Reshaping an antibody Fv against a Fic family protein

The target was a Fic family protein from Bacteroidota, or possibly one domain of it. The binding site spanned helical surface, a short stretch of strand and the neighbouring loops.

Target sequence: MVQQELAEPTLYSRVLKIVDEKARSRKEISTALNQLSISGQLNVTINSLLDHGLIEWTIPDVPHSPKQQYRITRKGQGFLDLLK

Starting Fv, heavy and light variable domains: VH: QVQLTESGPGLVAPSQSLSITCTVSGFSLSFNAVHWVRQPPGKGLEWLVVIWASDTKYYNSALKSRLSISKDNSKSQVFLKMNSLQTDDTAMYYCARLSSFDYWGQGTTLTVSS VL: DIELTQSPATLSVTPGDSVSLSCRASQSIDSSLHWYQQKSHESPRLLIKYASTLESGIPSRFSGSGSGTDFTLSINSVETEDFGMYFCQQNLSFPYTFGGGTKLEIK

The two are predicted to dock like this:
Amino acid sequence: MVQQELAEPTLYSRVLKIVDEKARSRKEISTALNQLSISGQLNVTINSLLDHGLIEWTIPDVPHSPKQQYRITRKGQGFLDLLK
Amino acid sequence: QVQLTESGPGLVAPSQSLSITCTVSGFSLSFNAVHWVRQPPGKGLEWLVVIWASDTKYYNSALKSRLSISKDNSKSQVFLKMNSLQTDDTAMYYCARLSSFDYWGQGTTLTVSS
Amino acid sequence: DIELTQSPATLSVTPGDSVSLSCRASQSIDSSLHWYQQKSHESPRLLIKYASTLESGIPSRFSGSGSGTDFTLSINSVETEDFGMYFCQQNLSFPYTFGGGTKLEIK
């Protein structure tokens, strides 16, 4: 699931690349992907990246903070490096 | 194959502490979040806490003052501690994998006798 | 906290009937709704994740639909092994919450 499914231009790898540039909010990730609204597929993707430790919250103590963002982890960075 | 197995003390007196362990196999704790969920006898399910693969944690605020979670990735174990037990903490305690709870352990029963 | 209200509380059917179970959220949870089956003396088993995605190994007679606040689990042609409790759960907002359950029992 993790390495194989993220090997090529999937929604997972696209989200990882977006947050690799800089920590981003859920809305900012949505805008970078398609400009309209946060899709259910994006929510699934973000939850999966969190679940597998490839991204993390910047404000872990306040999950619903209006300032919440997602940043890439060391494991996420390593995963992206395997894709080059 | 993915498995989770809970182990705990079974019976505990009020005001004491619970320590239960979730032992996992078939997946790595360094790549998979684990949650704790409890179910009082004949009742519904209550989510307690998550520990993410990154070691970030988040507690149900109703129980946060009494809960702590930790893990040892090399032993494939997640540890839940709950302090100040009362009789209404009597429940089946489960660990479950990922935010969709795609696999559950068999559960371990905690009875807090008055 | 997001409340999930399941209805009906009990559903009595004969094997072969088709049924629908309802889960309603107190506010929009998009598609972040999951369905579990729990048979007597067993742990829950994931059936449907993210409203409509059938979990691997689950019979195709199970399906899920809905988004926002109204969600449905459907069982086409109930089999004897399907009797038990069904719970919905949301993972959009902490704390994650579960519905109170629907008991599917033999008529």
């Amino acid at each position: 699931m993790v390495q194989q499914e993220l090997a090529e231009p999937t929604l997972y790898s696209r989200v990882l690349k977006i947050v690799d540039e800089k920590a981003r909010s859920r809305k900012e990730i949505s805008t970078a992907l398609n400009q309209l609204s946060i899709s259910g597929q994006l929510n699934v993707t973000i939850n999966s990246l969190l679940d597998h430790g490839l991204i993390e919250w910047t404000i872990p103590d306040v999950p619903h903070s209006p300032k919440q963002q997602y940043r890439i982890t060391r494991k996420g960075q390593g995963f992206l490096d395997l894709l080059k | 194959q993915v498995q989770l197995t809970e182990s705990g003390p079974g019976l505990v007196a009020p005001s004491q502490s619970l320590s239960i362990t979730c032992t996992v196999s078939g997946f790595s704790l360094s790549f998979n979040a684990v949650h704790w969920v409890r179910q009082p006898p004949g009742k519904g399910l209550e989510w307690l806490v998550v520990i993410w693969a990154s070691d970030t944690k988040y507690y149900n605020s109703a129980l946060k003052s009494r809960l702590s979670i930790s893990k040892d990735n090399s032993k494939s174990q997640v540890f839940l501690k709950m302090n100040s037990l009362q009789t209404d903490d009597t429940a089946m305690y489960y660990c479950a994998r990922l935010s969709s709870f795609d696999y559950w352990g068999q559960g371990t029963t905690l009875t807090v006798s008055s | 906290d997001i409340e999930l209200t399941q209805s009906p509380a009990t559903l009595s059917v004969t094997p072969g009937d088709s049924v629908s179970l309802s889960c309603r959220a107190s506010q929009s949870i998009d598609s972040s709704l999951h369905w579990y089956q729990q048979k007597s003396h067993e742990s829950p088993r994931l059936l449907i994740k993210y409203a409509s995605t059938l979990e691997s190994g689950i019979p195709s007679r199970f399906s899920g639909s809905g988004s926002g606040t109204d969600f449905t689990l459907s069982i086409n042609s109930v089999e004897t092994e399907d009797f038990g409790m069904y719970f919905c759960q949301q993972n959009l907002s902490f704390p994650y919450t579960f519905g109170g359950g629907t008991k599917l029992e033999i008529k």

Binder residues carry the prefix H: or L: for heavy or light chain and are numbered sequentially along each chain, while unprefixed residues belong to the target. Every structure and every effect on binding here was computed, and none was measured.

In the starting model, H:A33 and H:S99 hydrogen bonded to D51, H:S30 to K75 and L:Y50 to N47. H:W52, H:Y58 and L:F94 covered the patch formed by W57 and P63. Each candidate was built on the best design so far, called the template, and compared with it.

The first candidate combined H:Y58D and H:L98I, and its interface was predicted to be far less stable. H:Y58 had rested against P63, and H:L98 against D51 and H52. The variant could not be placed reliably on the target, so its contacts were unknown. Aspartate is a poor stand-in for an aromatic ring beside proline, though either substitution could have been responsible.

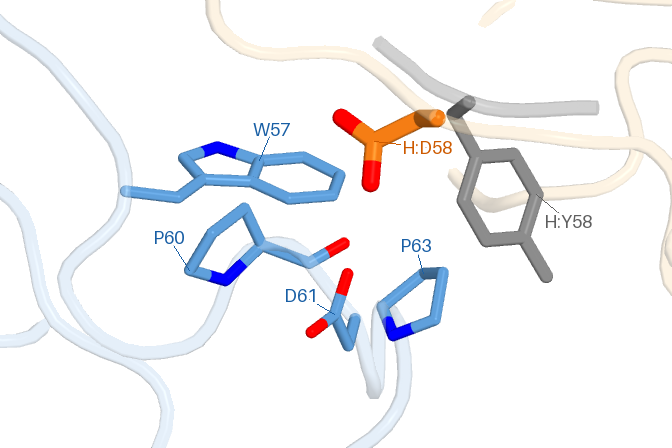
H:Y58D near W57 and P63, with the old side chain gray, the new one orange and target residues blue. Throughout, dashed lines are the polar contacts of just the one model drawn; the text goes by what most predictions agree on, which may be fewer bonds.

Carrying H:S30H, H:F31Y and L:F94S, the binder was expected to bind much more weakly than the template. The original heavy chain pair had engaged K75, V2 and H52, while L:F94 had lain against W57 and P63. No dependable complex emerged. Shrinking that phenylalanine to serine plausibly gave up valuable nonpolar surface.

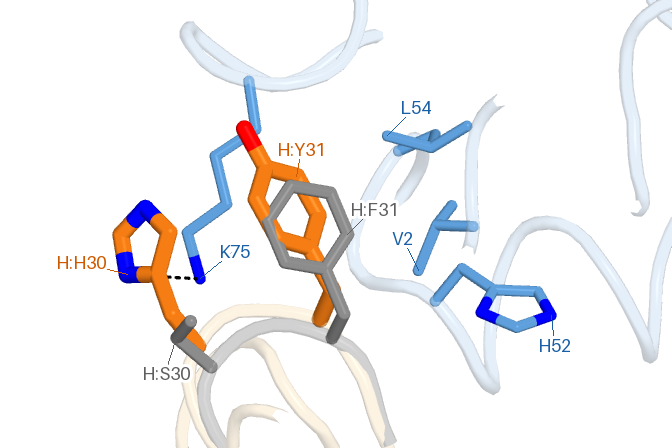
H:F31Y and H:S30H beside V2, H52 and K75.

Next came H:F31L, H:Y58H and H:S99Y, which appeared in the model to impair binding severely. The binding arrangement was again uncertain. H:S99 had hydrogen bonded to D51 through both backbone and side chain, and tyrosine, despite its hydroxyl, may have been too long to do the same. The rings that had met K75 and P63 were replaced too.

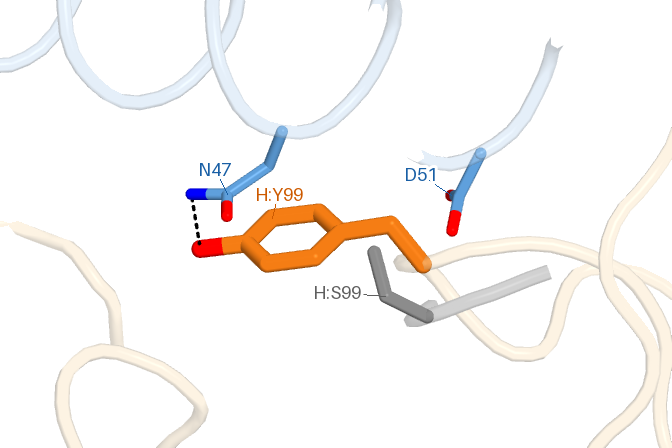
H:S99Y with N47 and D51.

For H:L98D with L:S93Y, the computed verdict was improved binding. L:Y93 settled against H64, which the serine had only grazed, suggesting a benefit from more surface there. H:D98 stayed against D51 but lost H52 and brought two negative charges together. The side-chain hydrogen bond from H:S30 to K75 and the backbone bond from H:F31 to H52 also disappeared. These contacts did not fully explain the gain, and neither substitution was tested alone. This candidate became the template.

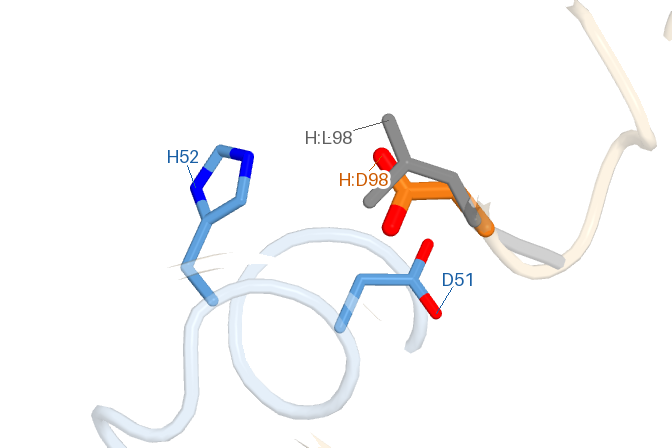
H:L98D next to D51 and H52.

H:Y58E and L:Y50E followed, and the predicted outcome was a steep decline. One tyrosine had covered P63, and the other had touched V44 while hydrogen bonding to N47. No trustworthy structure resulted, but charged glutamates seemed ill suited to covering proline and valine.

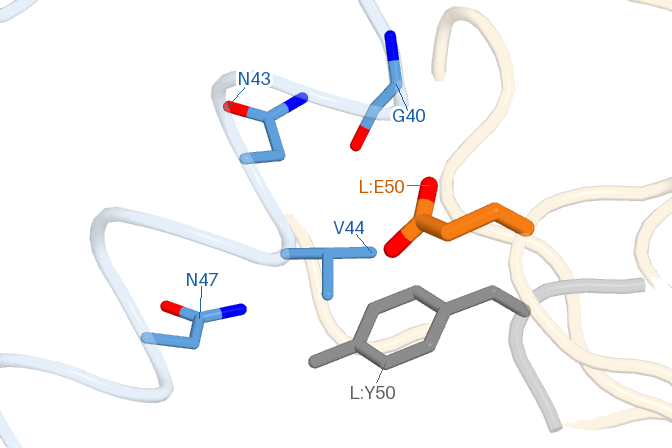
L:Y50E near V44 and N47.

After H:Y58L, H:S99R and L:Y50Q, the modelled interface was far less stable. H:L58 still reached P63, and H:R99 lay against N47 and made a salt bridge with D51, replacing the serine's hydrogen bonds. L:Q50 lost the bond to N47 and hardly reached V44. H:W52 traded L50 for D51, and H:D98 lost its hold on D51. The salt bridge apparently could not make up for these changes.

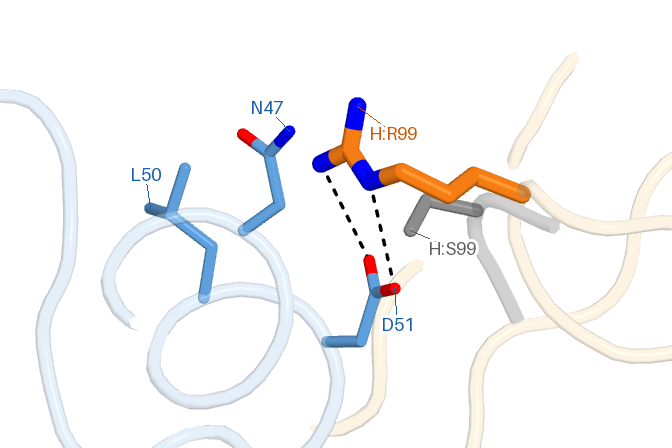
H:S99R among N47, L50 and D51.

With H:A33S, H:D98I and L:L92V, the interaction was predicted to be much weaker than the template's. H:S33 kept the backbone bond to D51 and added a side-chain bond, H:I98 removed the like-charge pairing, and H:F31 regained its bond to H52. L:V92 only brushed H64, as the leucine had. All this looked helpful or harmless, so the contacts left the loss unexplained.

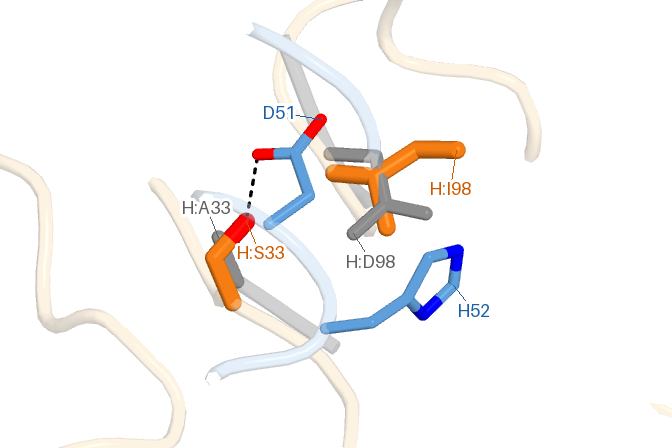
H:D98I and H:A33S around D51 and H52.

Modelling H:S54E with L:L92F suggested badly impaired binding. The serine had skimmed G53 and E56, whereas H:E54 pressed against G53 and formed a salt bridge with K75. L:F92 exchanged a faint contact with H64 for one with N43, and the binder shifted on the target. A negative charge near E56 or the bulkier ring might have caused that shift.

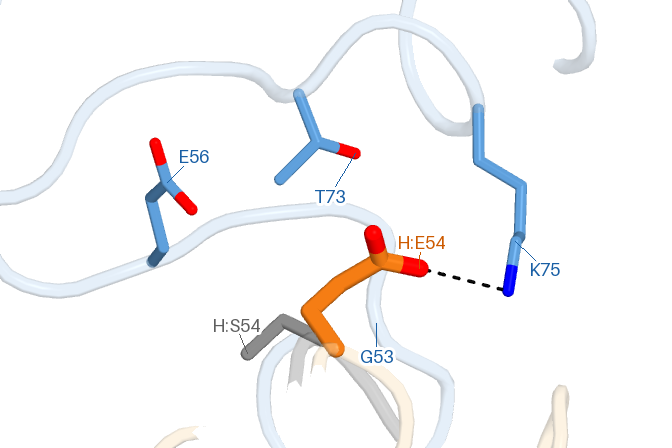
H:S54E with G53, E56 and K75.

The computed verdict on H:F31N, H:T56Y and L:Y50M was worsened binding. H:N31 hydrogen bonded to K75 where the ring had rested, H:Y56 made fuller contact with P60 than threonine had, and L:S32 gained a bond to N43. L:M50 kept V44 but had no hydroxyl to offer N47. Losing that bond or the H:F31 ring may have outweighed the additions.

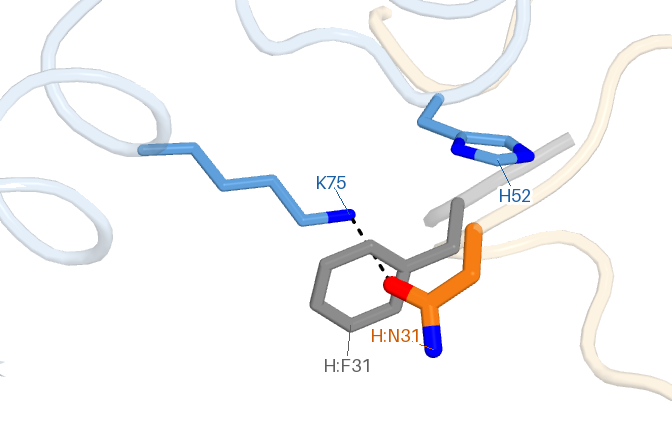
H:F31N beside H52 and K75.

Another candidate introduced H:N32D and H:D98L, and predicted binding fell sharply. H:N32 had sat at the fringe of D51 and H52, and H:D98 against D51. The complex could not be modelled with confidence. Leucine had been workable at H:98 in the starting design, which cast some suspicion on the new charge at H:32, although that was never isolated.

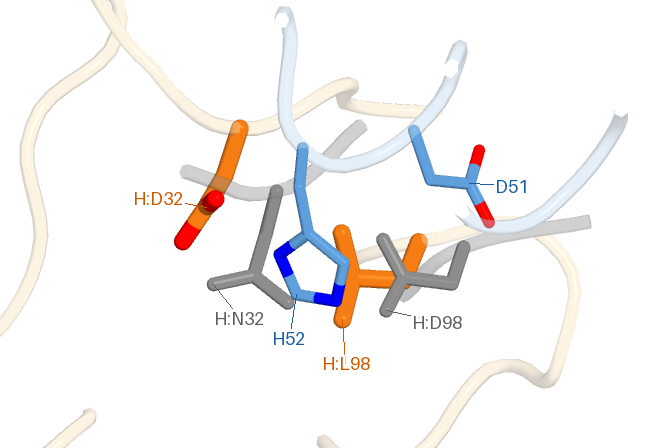
H:D98L and H:N32D near D51 and H52.

The interface after H:W52V and L:N91T was expected to be far less stable. H:W52 had spanned L50 and W57, while L:N91 had only marginal contact with N47. The model found no convincing placement. Valine probably lacked the reach to cover what tryptophan had.

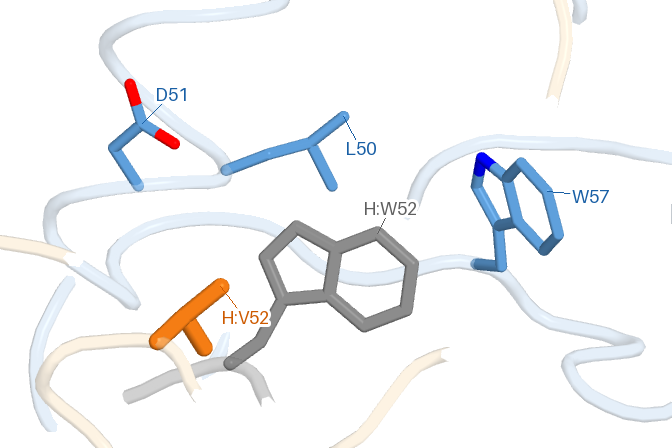
H:W52V with L50, D51 and W57.

Bearing H:F31T, H:S99W and L:L92I, the Fv formed a much weaker predicted interaction than the template. The replaced residues had respectively leaned on K75, bonded to D51 and skirted H64. With no reliable new structure, crowding by tryptophan in the serine's place beside D51 was only a likely contributor.

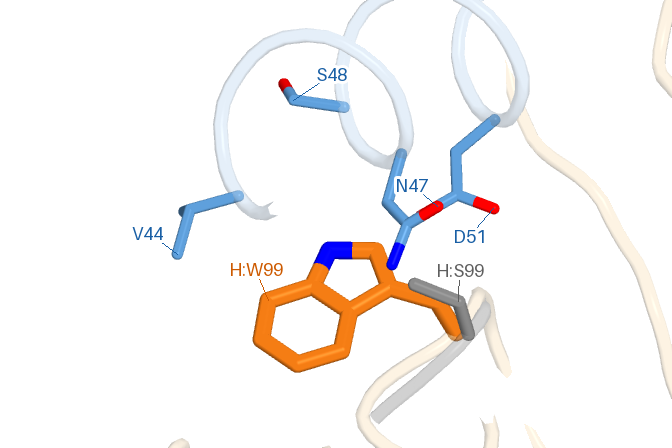
H:S99W laid onto the earlier design's pose, near N47 and D51.

H:S54Q, L:L92E and L:Y93L were modelled together and appeared to enhance binding. Where serine had scarcely reached the target, H:Q54 nestled against G53 and T73 and hydrogen bonded to K75. Its neutral amide may have suited a spot near both K75 and E56 better than glutamate's charge. L:L93 preserved the contact with H64, L:E92 remained peripheral, and H:W52 lost L50. The glutamine offered the most visible explanation, but credit belonged to the set, which was carried forward as the new template.

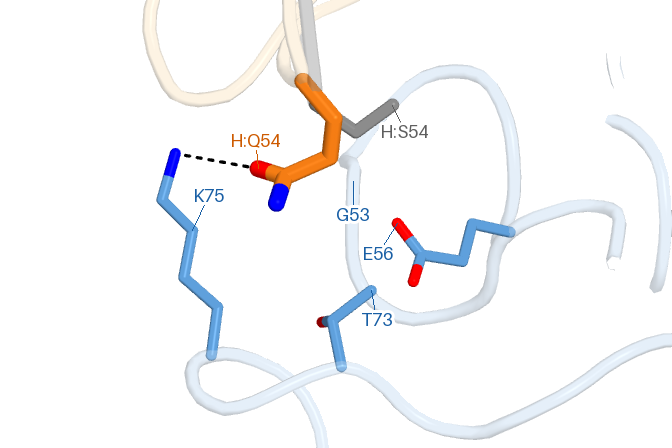
H:S54Q among G53, E56, T73 and K75.

For L:E92Q with L:L93I, the computed verdict was roughly steady binding. L:I93 met H64 as leucine had, and L:Q92 stayed at the edge, lightly touching N43 as well as H64. This corner seemed to tolerate conservative changes, and the template was kept.

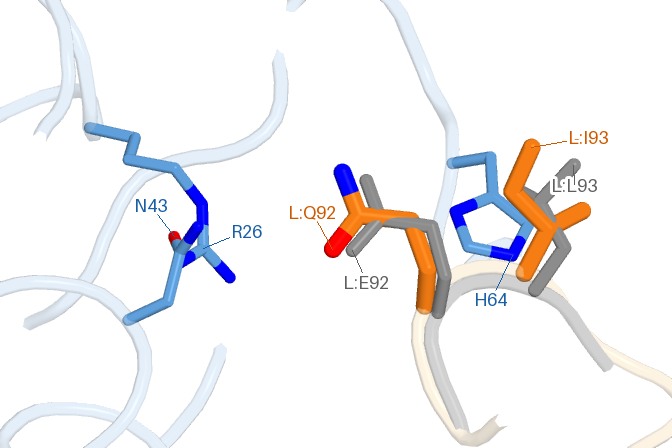
L:L93I and L:E92Q near N43 and H64.

H:F31N, H:N32H and H:S99Q were then combined, and the predicted outcome was a large decline. In this template H:F31 lay against H52, H:N32 bordered D51 and H52, and H:S99 bonded to D51. The variant had no well-defined binding mode. Glutamine can donate hydrogen bonds, but its length may have spoiled the close fit that serine allowed.

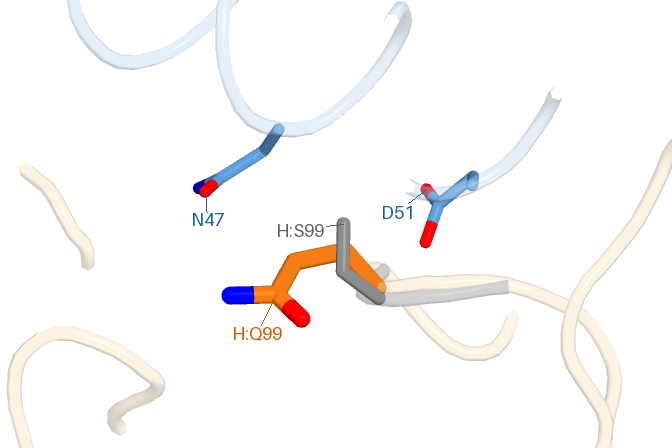
H:S99Q laid onto the earlier design's pose, beside N47 and D51.

The best design overall carried H:S54Q, H:L98D, L:L92E and L:S93L relative to the start. It was predicted to bind far better than the starting Fv, and its interface was modelled with confidence.

Final sequence: VH: QVQLTESGPGLVAPSQSLSITCTVSGFSLSFNAVHWVRQPPGKGLEWLVVIWAQDTKYYNSALKSRLSISKDNSKSQVFLKMNSLQTDDTAMYYCARDSSFDYWGQGTTLTVSS VL: DIELTQSPATLSVTPGDSVSLSCRASQSIDSSLHWYQQKSHESPRLLIKYASTLESGIPSRFSGSGSGTDFTLSINSVETEDFGMYFCQQNELFPYTFGGGTKLEIK

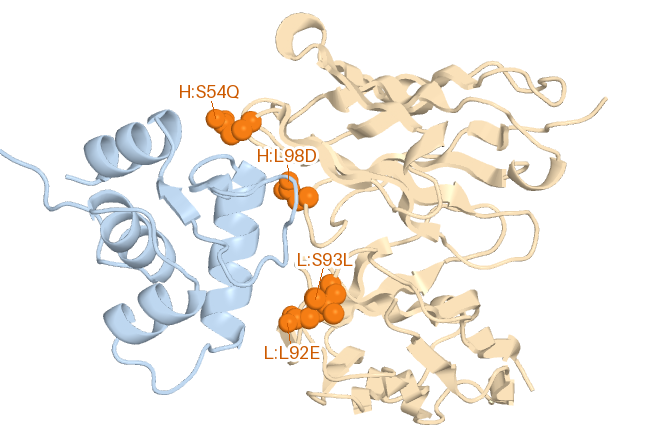
The final complex, with the target pale blue, the binder pale orange and side chains that differ from the start as orange spheres.

Since substitutions always came in groups, the lessons for single positions were inferences. The predictions favored a close polar grip on D51, made by the backbone of H:A33 and a small hydroxyl at H:99. Every candidate with a larger residue at H:99 fared much worse. Both improved designs had aspartate at H:98 despite its charge, for reasons the contacts did not reveal.

Around that centre, the predictions favored aromatic side chains: H:F31 against H52, H:W52 on W57, H:Y58 on P63, L:F94 across W57, P63 and H64, and L:Y50 covering V44 while bonding to N47. At the edges they favored a neutral glutamine at H:54 reaching K75 and a sizeable, largely nonpolar residue at L:93 against H64. The changes to avoid were replacing those rings, enlarging H:S99, and probably adding negative charge at H:32 or H:54. A new salt bridge or hydrogen bond was not in itself a sign of better predicted binding.